Researcher: How does an antibody grip a surface where greasy helical side chains lie beside a strand rich in glutamate and lysine? It has to cover the former without burying the latter's charges unpaired. The target is a PadR family transcriptional regulator from the Terrabacteria group.

Target: MKGLTELLKGVLEGMILQKISNGETYGYEITKYLNDLGFDEIVEGTVYTILLRVEKKGLVEVEKKKICSRPS

Starting Fv: VH: EVQLVESGGGLVQPGRSLKLSCLASGSSIRNFVMKWIRQAPGKGLEWVASISPDGGTPYYADTVKGRFTISRDNARNTLYLQMTSLRSEDTALYYCAADDFFGPPEDSDFWGPGTVVTVSS VL: EIVLTQSPTTMAASPGEKVTLNCLASSSVRSITWYQQKSGASPKLWIYGTSNLASGVPNRFSGSGSGTSYSLAISSMEAEDVATYYCLHDFFGRPVTFGAGTKLELK

Backbone model:
């Protein structure tokens, strides 16, 4: 259902932001982090969409796959 | 490993339309960011358009916005560029490029050999 | 809206010479990517994240810089290094900015 999908994206967004807050990272490291937490079938397209959203919000920066927190 | 082969280039008159295709083989492109980059004869590289892995988020250079449409069909492992209202300054070699965003940064960048588009009277 | 200015436009070097290619950004960026393009070939990723060599790039290449000023250096020119080098700023696959390129020739 659409509501459950949006809830999952919200949870993943929080987990991804938590991972990035601990230092510079890359997409494959985010995928491994989520898999290690039990999200085994994470669709990389979903992670990419979340990264676009948080980068647009100014929370992170991405330059040629390197992802880091944006100071505010 | 992914191999990219562009097609659909040719000689067209100004104001006409042309559709480029890029067929991928060796692996699925469903998780790649796909791009079109062009190079006019004797000139440098110019980014044209990019599209997200799911096909839902396209981006365009200002020089082509409103005239070009990037799209993808992941089931057919194919990227497209629909070009309309073509101008002489669109004459270039058009490269298809793939970026495995979730791959290792040193080894996740793939390019085709390009297809030539010539816009001339 | 970042503009990248590469200098020089063309450079010639003898075998064994040091080579430095420059890339100036119109405003501060966190990193620069470099591509190598040989005549008749597709571009290849050469340096990413300012200073990291892509797979297969010889150790005689290096990248450096910060803020607005970046460079690609070759410690000892070789014939196989003849190519055009482009600096690039890539914001998450969105508005991608290429420099105009520096053509490196053998003297």
């Amino acid at each position: 259902m659409k509501g459950l999908t949006e809830l999952l994206k919200g949870v993943l967004e929080g987990m991804i932001l938590q991972k990035i807050s601990n230092g510079e990272t890359y997409g494959y490291e985010i995928t491994k982090y989520l898999n290690d937490l039990g999200f085994d079938e994470i669709v990389e397209g979903t992670v990419y969409t979340i990264l676009l959203r948080v980068e647009k919000k100014g929370l992170v920066e991405v330059e040629k796959k390197k992802i880091c927190s944006r100071p505010s | 490993e992914v191999q990219l082969v562009e097609s659909g280039g040719g000689l067209v008159q100004p104001g006409r339309s042309l559709k480029l295709s890029c067929l991928a083989s060796g692996s699925s492109i469903r998780n790649f960011v796909m791009k079109w980059i062009r190079q006019a004869p004797g000139k440098g590289l110019e980014w044209v358009a990019s599209i997200s892995p799911d096909g839902g988020t396209p981006y365009y250079a200002d020089t082509v916005k409103g005239r070009f449409t990037i799209s993808r069909d992941n089931a057919r492992n194919t990227l497209y560029l629909q070009m309309t209202s073509l101008r002489s300054e669109d004459t270039a070699l058009y490269y298809c490029a793939a970026d495995d965003f979730f791959g290792p940064p040193e080894d996740s960048d793939f390019w085709g050999p390009g297809t030539v588009v010539t816009v001339s009277s | 809206e970042i503009v990248l200015t590469q200098s020089p436009t063309t450079m010639a070097a003898s075998p064994g010479e040091k080579v430095t290619l420059n890339c100036l950004a119109s405003s501060s960026v966190r990193s620069i990517t470099w591509y190598q393009q040989k005549s008749g070939a597709s571009p290849k990723l050469w340096i990413y994240g300012t200073s990291n060599l892509a797979s297969g790039v010889p150790n005689r290449f290096s990248g450096s810089g910060s803020g607005t000023s970046y460079s690609l250096a070759i410690s000892s020119m070789e014939a196989e290094d003849v190519a055009t080098y482009y600096c690039l700023h890539d914001f998450f696959g969105r508005p991608v900015t290429f420099g105009a390129g520096t053509k490196l020739e053998l003297k």

Modeller: Every structure and binding outcome here is computed, not measured. Numbering is sequential along each chain. Antibody residues are marked heavy or light, and unmarked residues are the target's.

Researcher: Light V29 grazes E63, and light F91 rests against it. What does light V29A + light F91M do?

Modeller: It is expected to enhance affinity and becomes the current lead. Neither new residue holds a steady contact, and hydrogen bonds to E63 disappear, so the contacts don't explain the gain.

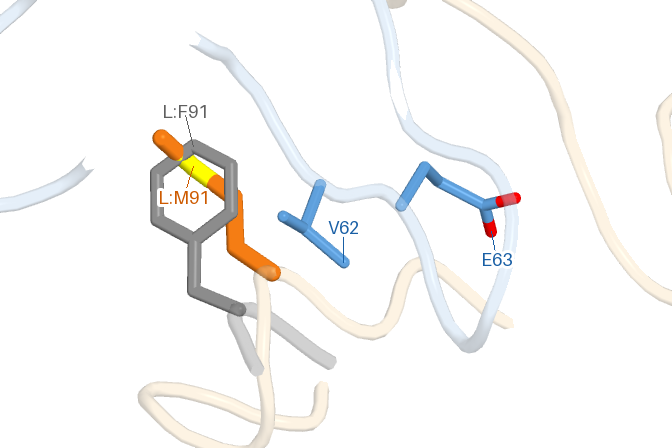
Light F91M near V62 and E63, with the old side chain gray, the new one orange and target residues blue. Dashes in these pictures mark polar contacts in a single prediction; a bond that most other predictions lack is treated as absent in the text.

Researcher: Heavy D99 forms a salt bridge with K65. What about heavy D99E?

Modeller: Predicted affinity is essentially unchanged, so the current lead stays. The longer acid pairs with K64 and lies against K65, while light R94 loses its bridge to E55. These shifts may cancel out.

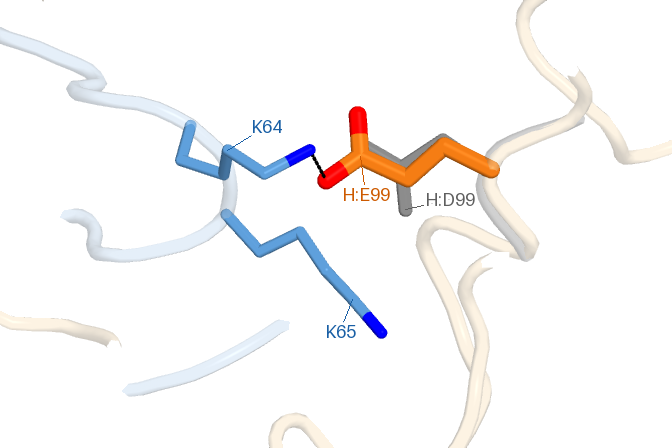
Heavy D99E beside K64 and K65.

Researcher: Heavy F102 nestles among G27, E44, V47 and Y48, while heavy D109 and light D90 lack steady contacts. And heavy F102N + heavy D109S + light D90E?

Modeller: That is expected to reduce affinity sharply. No reliable pose emerges. A small polar amide probably cannot replace the ring, though the other mutations may contribute.

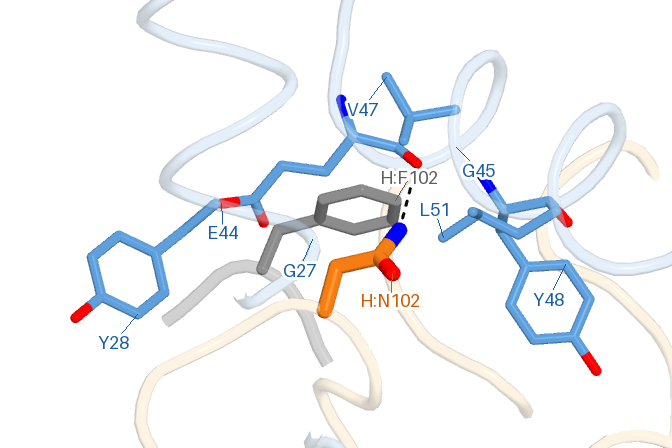
Heavy F102N among G27, E44, V47 and Y48.

Researcher: Light R94 bridges to E55, and light I32 has no lasting contact. How does light I32P + light R94H fare?

Modeller: It is expected to reduce affinity. Histidine hydrogen-bonds to E55, proline skims E63, and light S31 switches its hydrogen bond from E63 to K66. Losing the charge pair is a plausible cost.

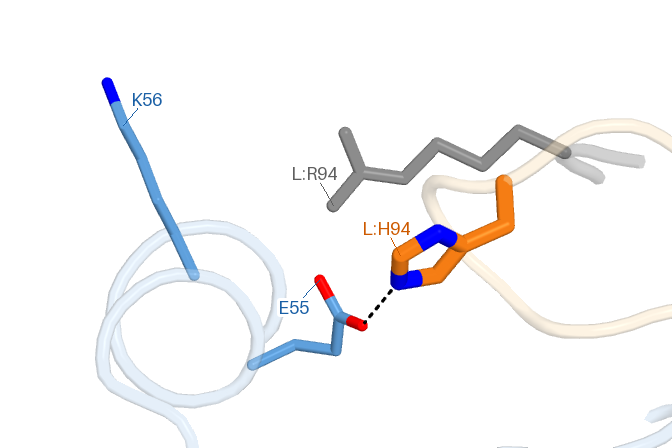
Light R94H near E55 and K56.

Researcher: Light R94P + light P95S changes that same arginine and a neighbor without steady contacts. What follows?

Modeller: This mutant is expected to reduce affinity. Neither replacement engages the target, again suggesting that E55 favors a positive partner, although moving the proline may also reshape the loop.

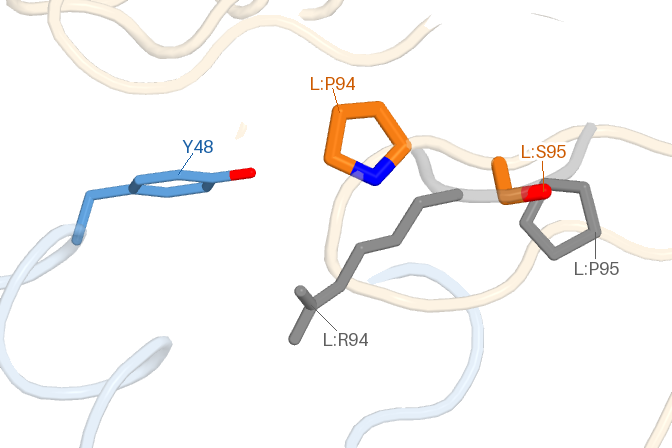
Light R94P + light P95S near Y48, with the old binder overlaid on the new pose.

Researcher: Consider heavy V33Q + heavy F101I + light F92V. All three originals touch Y48. Both rings meet L51 and V62, with heavy F101 also reaching K65 and I67, and light F92 reaching L52 and E55.

Modeller: Together they are expected to reduce affinity greatly. All three positions lose Y48. Isoleucine makes only glancing contacts, while valine keeps E55 and V62 and adds a backbone hydrogen bond to V62. The hydrophobic cluster probably loosens.

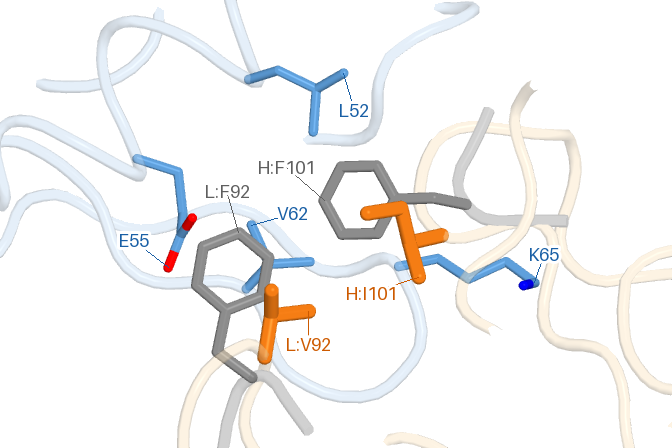
Heavy F101I + light F92V near L52, E55, V62 and K65, with the old binder overlaid on the new pose.

Researcher: What about heavy F102R + light M91V, changing the ring beside V47 and Y48 and a methionine with no stable contact?

Modeller: The pair is expected to reduce affinity severely, leaving the pose uncertain. Despite nearby E44, arginine's charge probably suits this largely nonpolar spot poorly.

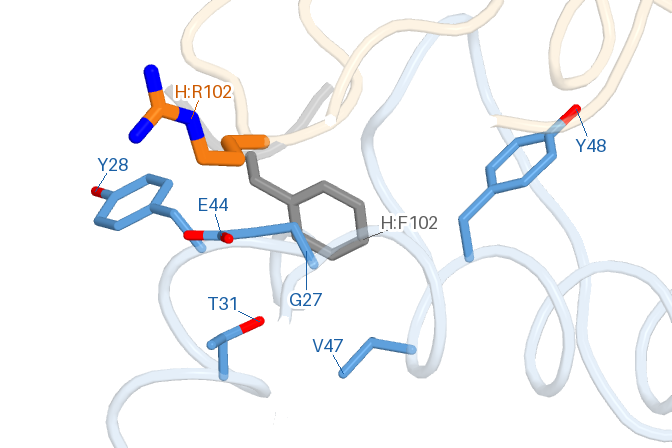
Heavy F102R among G27, E44, V47 and Y48.

Researcher: And heavy F102Y + heavy G103F, at the same ring and the adjacent glycine, which has no steady partner?

Modeller: This is also expected to reduce affinity greatly, with no dependable pose. Either the added hydroxyl or a bulky residue replacing flexible glycine could disrupt the fit.

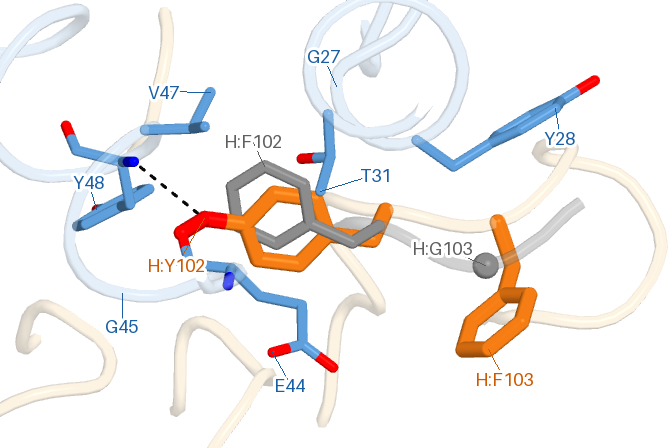
Heavy F102Y + heavy G103F near Y28, E44, V47 and Y48.

Researcher: Heavy D100 brushes K65, light S31 hydrogen-bonds to E63, and light F92 covers the patch around L51. What of heavy D100P + light S31E + light F92Y?

Modeller: It is expected to reduce affinity steeply. The complex cannot be placed confidently. Glutamate may repel E63, proline may strain the loop, or tyrosine may bury an unpaired hydroxyl.

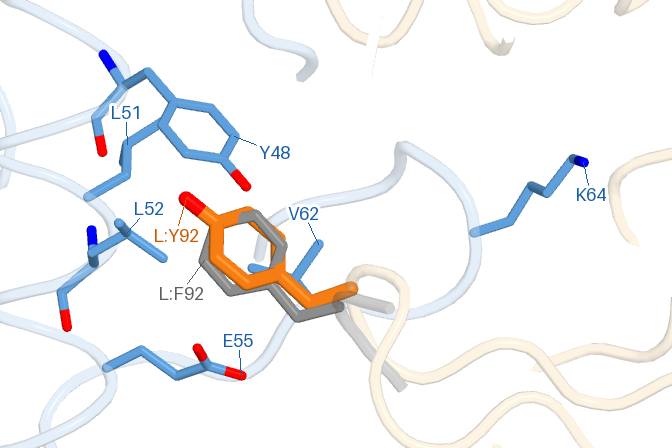
Light F92Y among Y48, L51, L52, E55 and V62.

Researcher: Heavy G103T + heavy D109E + light M91R changes residues without steady contacts. What happens?

Modeller: It is expected to reduce affinity. Yet glutamate pairs with K64, arginine pairs with E55, and threonine brushes Y28. Perhaps the new salt bridges don't repay the cost of stripping water from their charges.

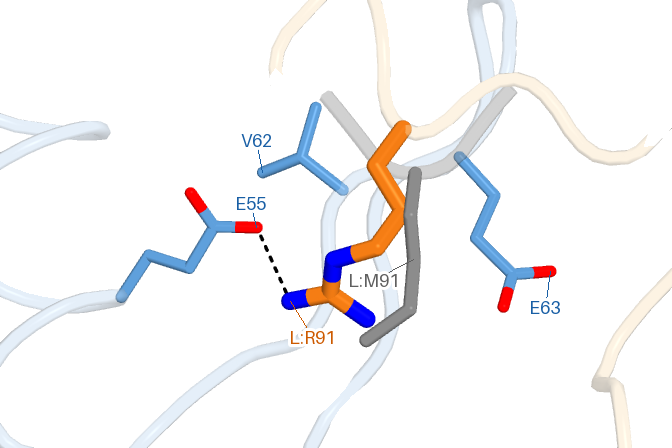
Light M91R near E55, V62 and E63.

Researcher: Heavy D99 pairs with K65, and light T33 just reaches K64. How about heavy D99N + light T33S?

Modeller: These mutations are expected to reduce affinity drastically, and no trustworthy pose remains. Since glutamate is tolerated at heavy position 99, the missing negative charge is the likelier cause.

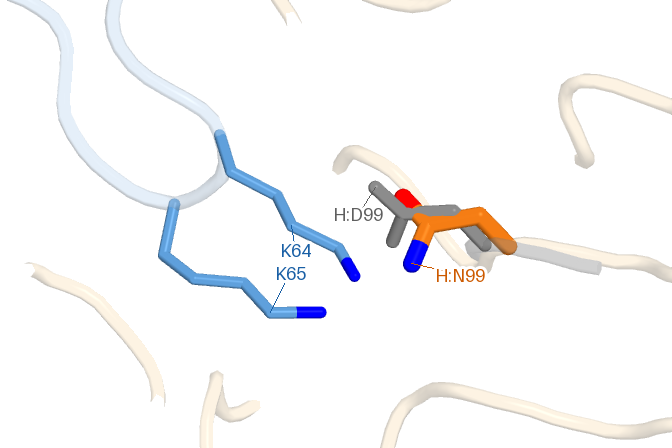
Heavy D99N beside K64 and K65.

Researcher: Light F92 touches Y48, L51, L52, E55 and V62. What does light F92I do alone?

Modeller: It is expected to enhance affinity and becomes the current lead. Isoleucine keeps those contacts and gains a backbone hydrogen bond with V62, while light Y35 and light H89 settle against K64 and E63. It may seat the light chain better along the strand.

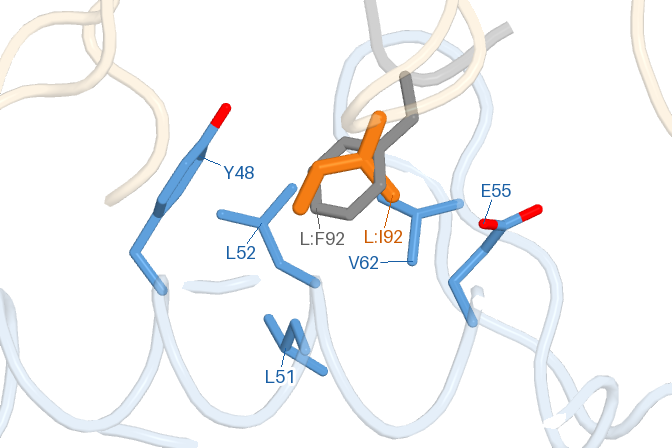
Light F92I among Y48, L51, L52, E55 and V62.

Researcher: Take heavy F101Y + heavy P105A + light Y48V. The phenylalanine contacts G27, Y48, L51, V62, K65 and I67. The other two touch Y26, and the proline also meets Y28.

Modeller: The combination is expected to reduce affinity sharply. Heavy Y101 leaves L51 and bonds to the backbone of K64 and K65, both other positions leave Y26, and heavy D99 loses K65. The new hydrogen bonds apparently cannot offset those losses.

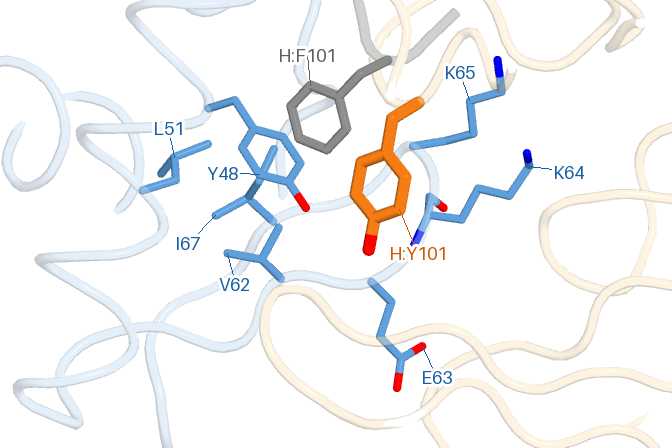
Heavy F101Y near target Y48, L51, K64 and K65.

Researcher: Heavy D99 now bridges K64 and K65, heavy D100 skims K65, and heavy P104 grazes Y28. And heavy D99Y + heavy D100S + heavy P104V?

Modeller: That mutant is expected to reduce affinity greatly. Its pose is unresolved, but removing acids beside two lysines probably spoils the charge match.

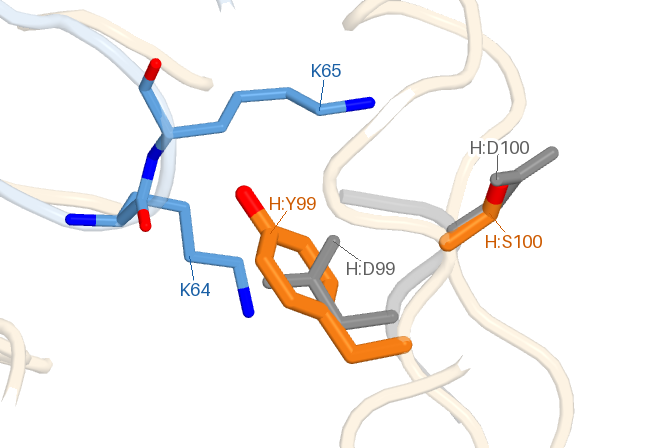
Heavy D99Y + heavy D100S beside K64 and K65.

Researcher: Heavy F102 still sits by V47 and Y48, while light D90 makes backbone hydrogen bonds with E63 and K64. What about heavy F102S + light D90Y?

Modeller: It is expected to reduce affinity severely. Serine hydrogen-bonds to E44 but gives up G27, V47 and Y48, and tyrosine retains K64 but not E63. Lost nonpolar coverage is a likely cause.

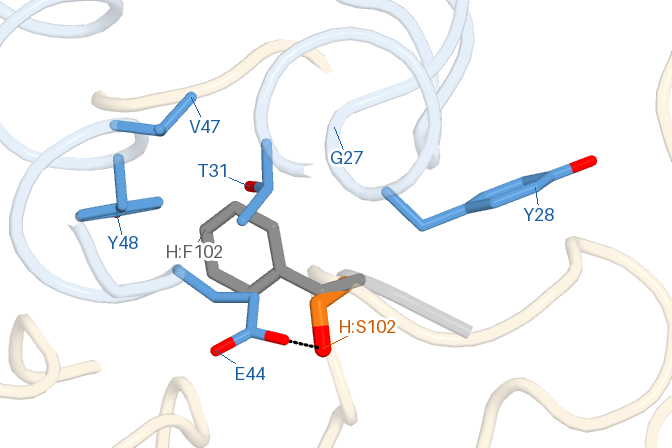
Heavy F102S among G27, E44, V47 and Y48.

Researcher: Heavy P104 grazes Y28, and light R30 bridges to E61 while touching C68 and P71. How does heavy P104K + light R30S fare?

Modeller: It is expected to enhance affinity and takes over as the current lead. Lysine lies against Y28, and serine hydrogen-bonds to E61. Lysine's long, positively tipped chain may suit the aromatic ring, but either mutation could drive the gain.

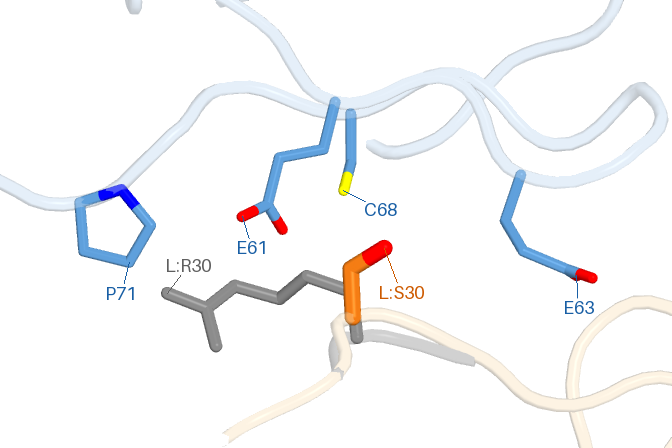
Light R30S near E61, E63, C68 and P71.

Researcher: Heavy F32 has no steady contact, heavy P53 rests on Y48, and light I92 covers the L51 patch. What of heavy F32S + heavy P53L + light I92F?

Modeller: This mutant is expected to enhance affinity and becomes the current lead. Serine stays unengaged, leucine meets Y48, and phenylalanine keeps the patch and the V62 backbone bond, so that bond doesn't require isoleucine. Light S30 gains a backbone hydrogen bond to K66. Leucine may fit Y48 better, but the contributions cannot be separated.

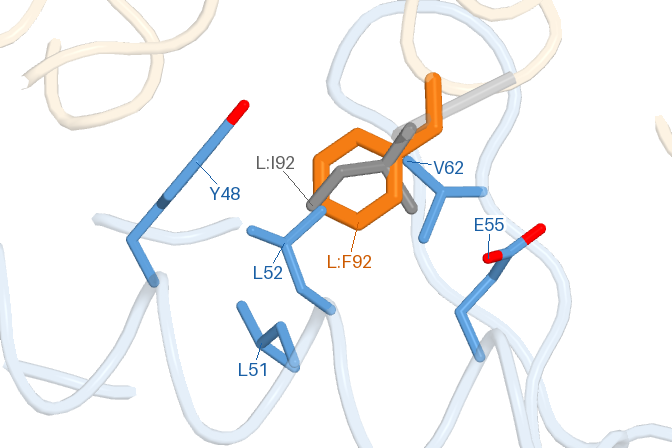
Light I92F among Y48, L51, L52, E55 and V62.

Researcher: Which design is best overall?

Modeller: That last mutant, whose predicted affinity is far above the starting design's. It carries heavy F32S + heavy P53L + heavy P104K + light V29A + light R30S + light F91M, with light F92 restored.

Final Fv: VH: EVQLVESGGGLVQPGRSLKLSCLASGSSIRNSVMKWIRQAPGKGLEWVASISLDGGTPYYADTVKGRFTISRDNARNTLYLQMTSLRSEDTALYYCAADDFFGKPEDSDFWGPGTVVTVSS VL: EIVLTQSPTTMAASPGEKVTLNCLASSSASSITWYQQKSGASPKLWIYGTSNLASGVPNRFSGSGSGTSYSLAISSMEAEDVATYYCLHDMFGRPVTFGAGTKLELK

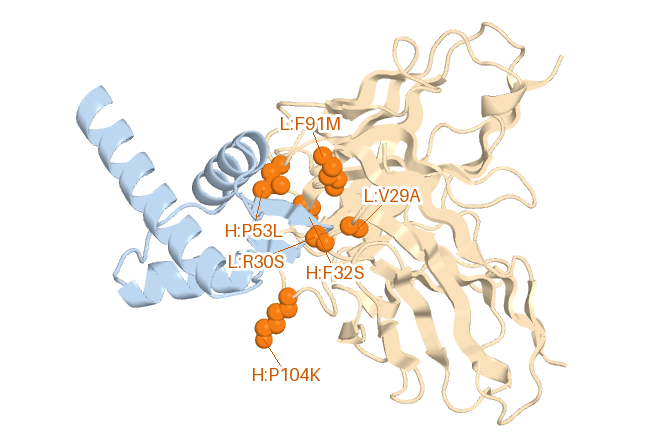
The final complex, with the target pale blue, the binder pale orange and side chains differing from the start as orange spheres.

Researcher: So what does this target want from a binder?

Modeller: The predictions favor hydrophobic cover around Y48 and L51: phenylalanines at heavy 101 and 102, phenylalanine or isoleucine at light 92, and nonpolar support at heavy 33 and 53. Around that core, they favor an acid at heavy 99 for K64 and K65, arginine at light 94 for E55, small polar residues at light 30 and 31 for E61 and E63, and heavy K104 and heavy P105 against Y28 and Y26.

Although most of the evidence comes from combined mutations, the predictions argue against making the core polar, removing the acid at heavy 99, or assuming that extra salt bridges will help.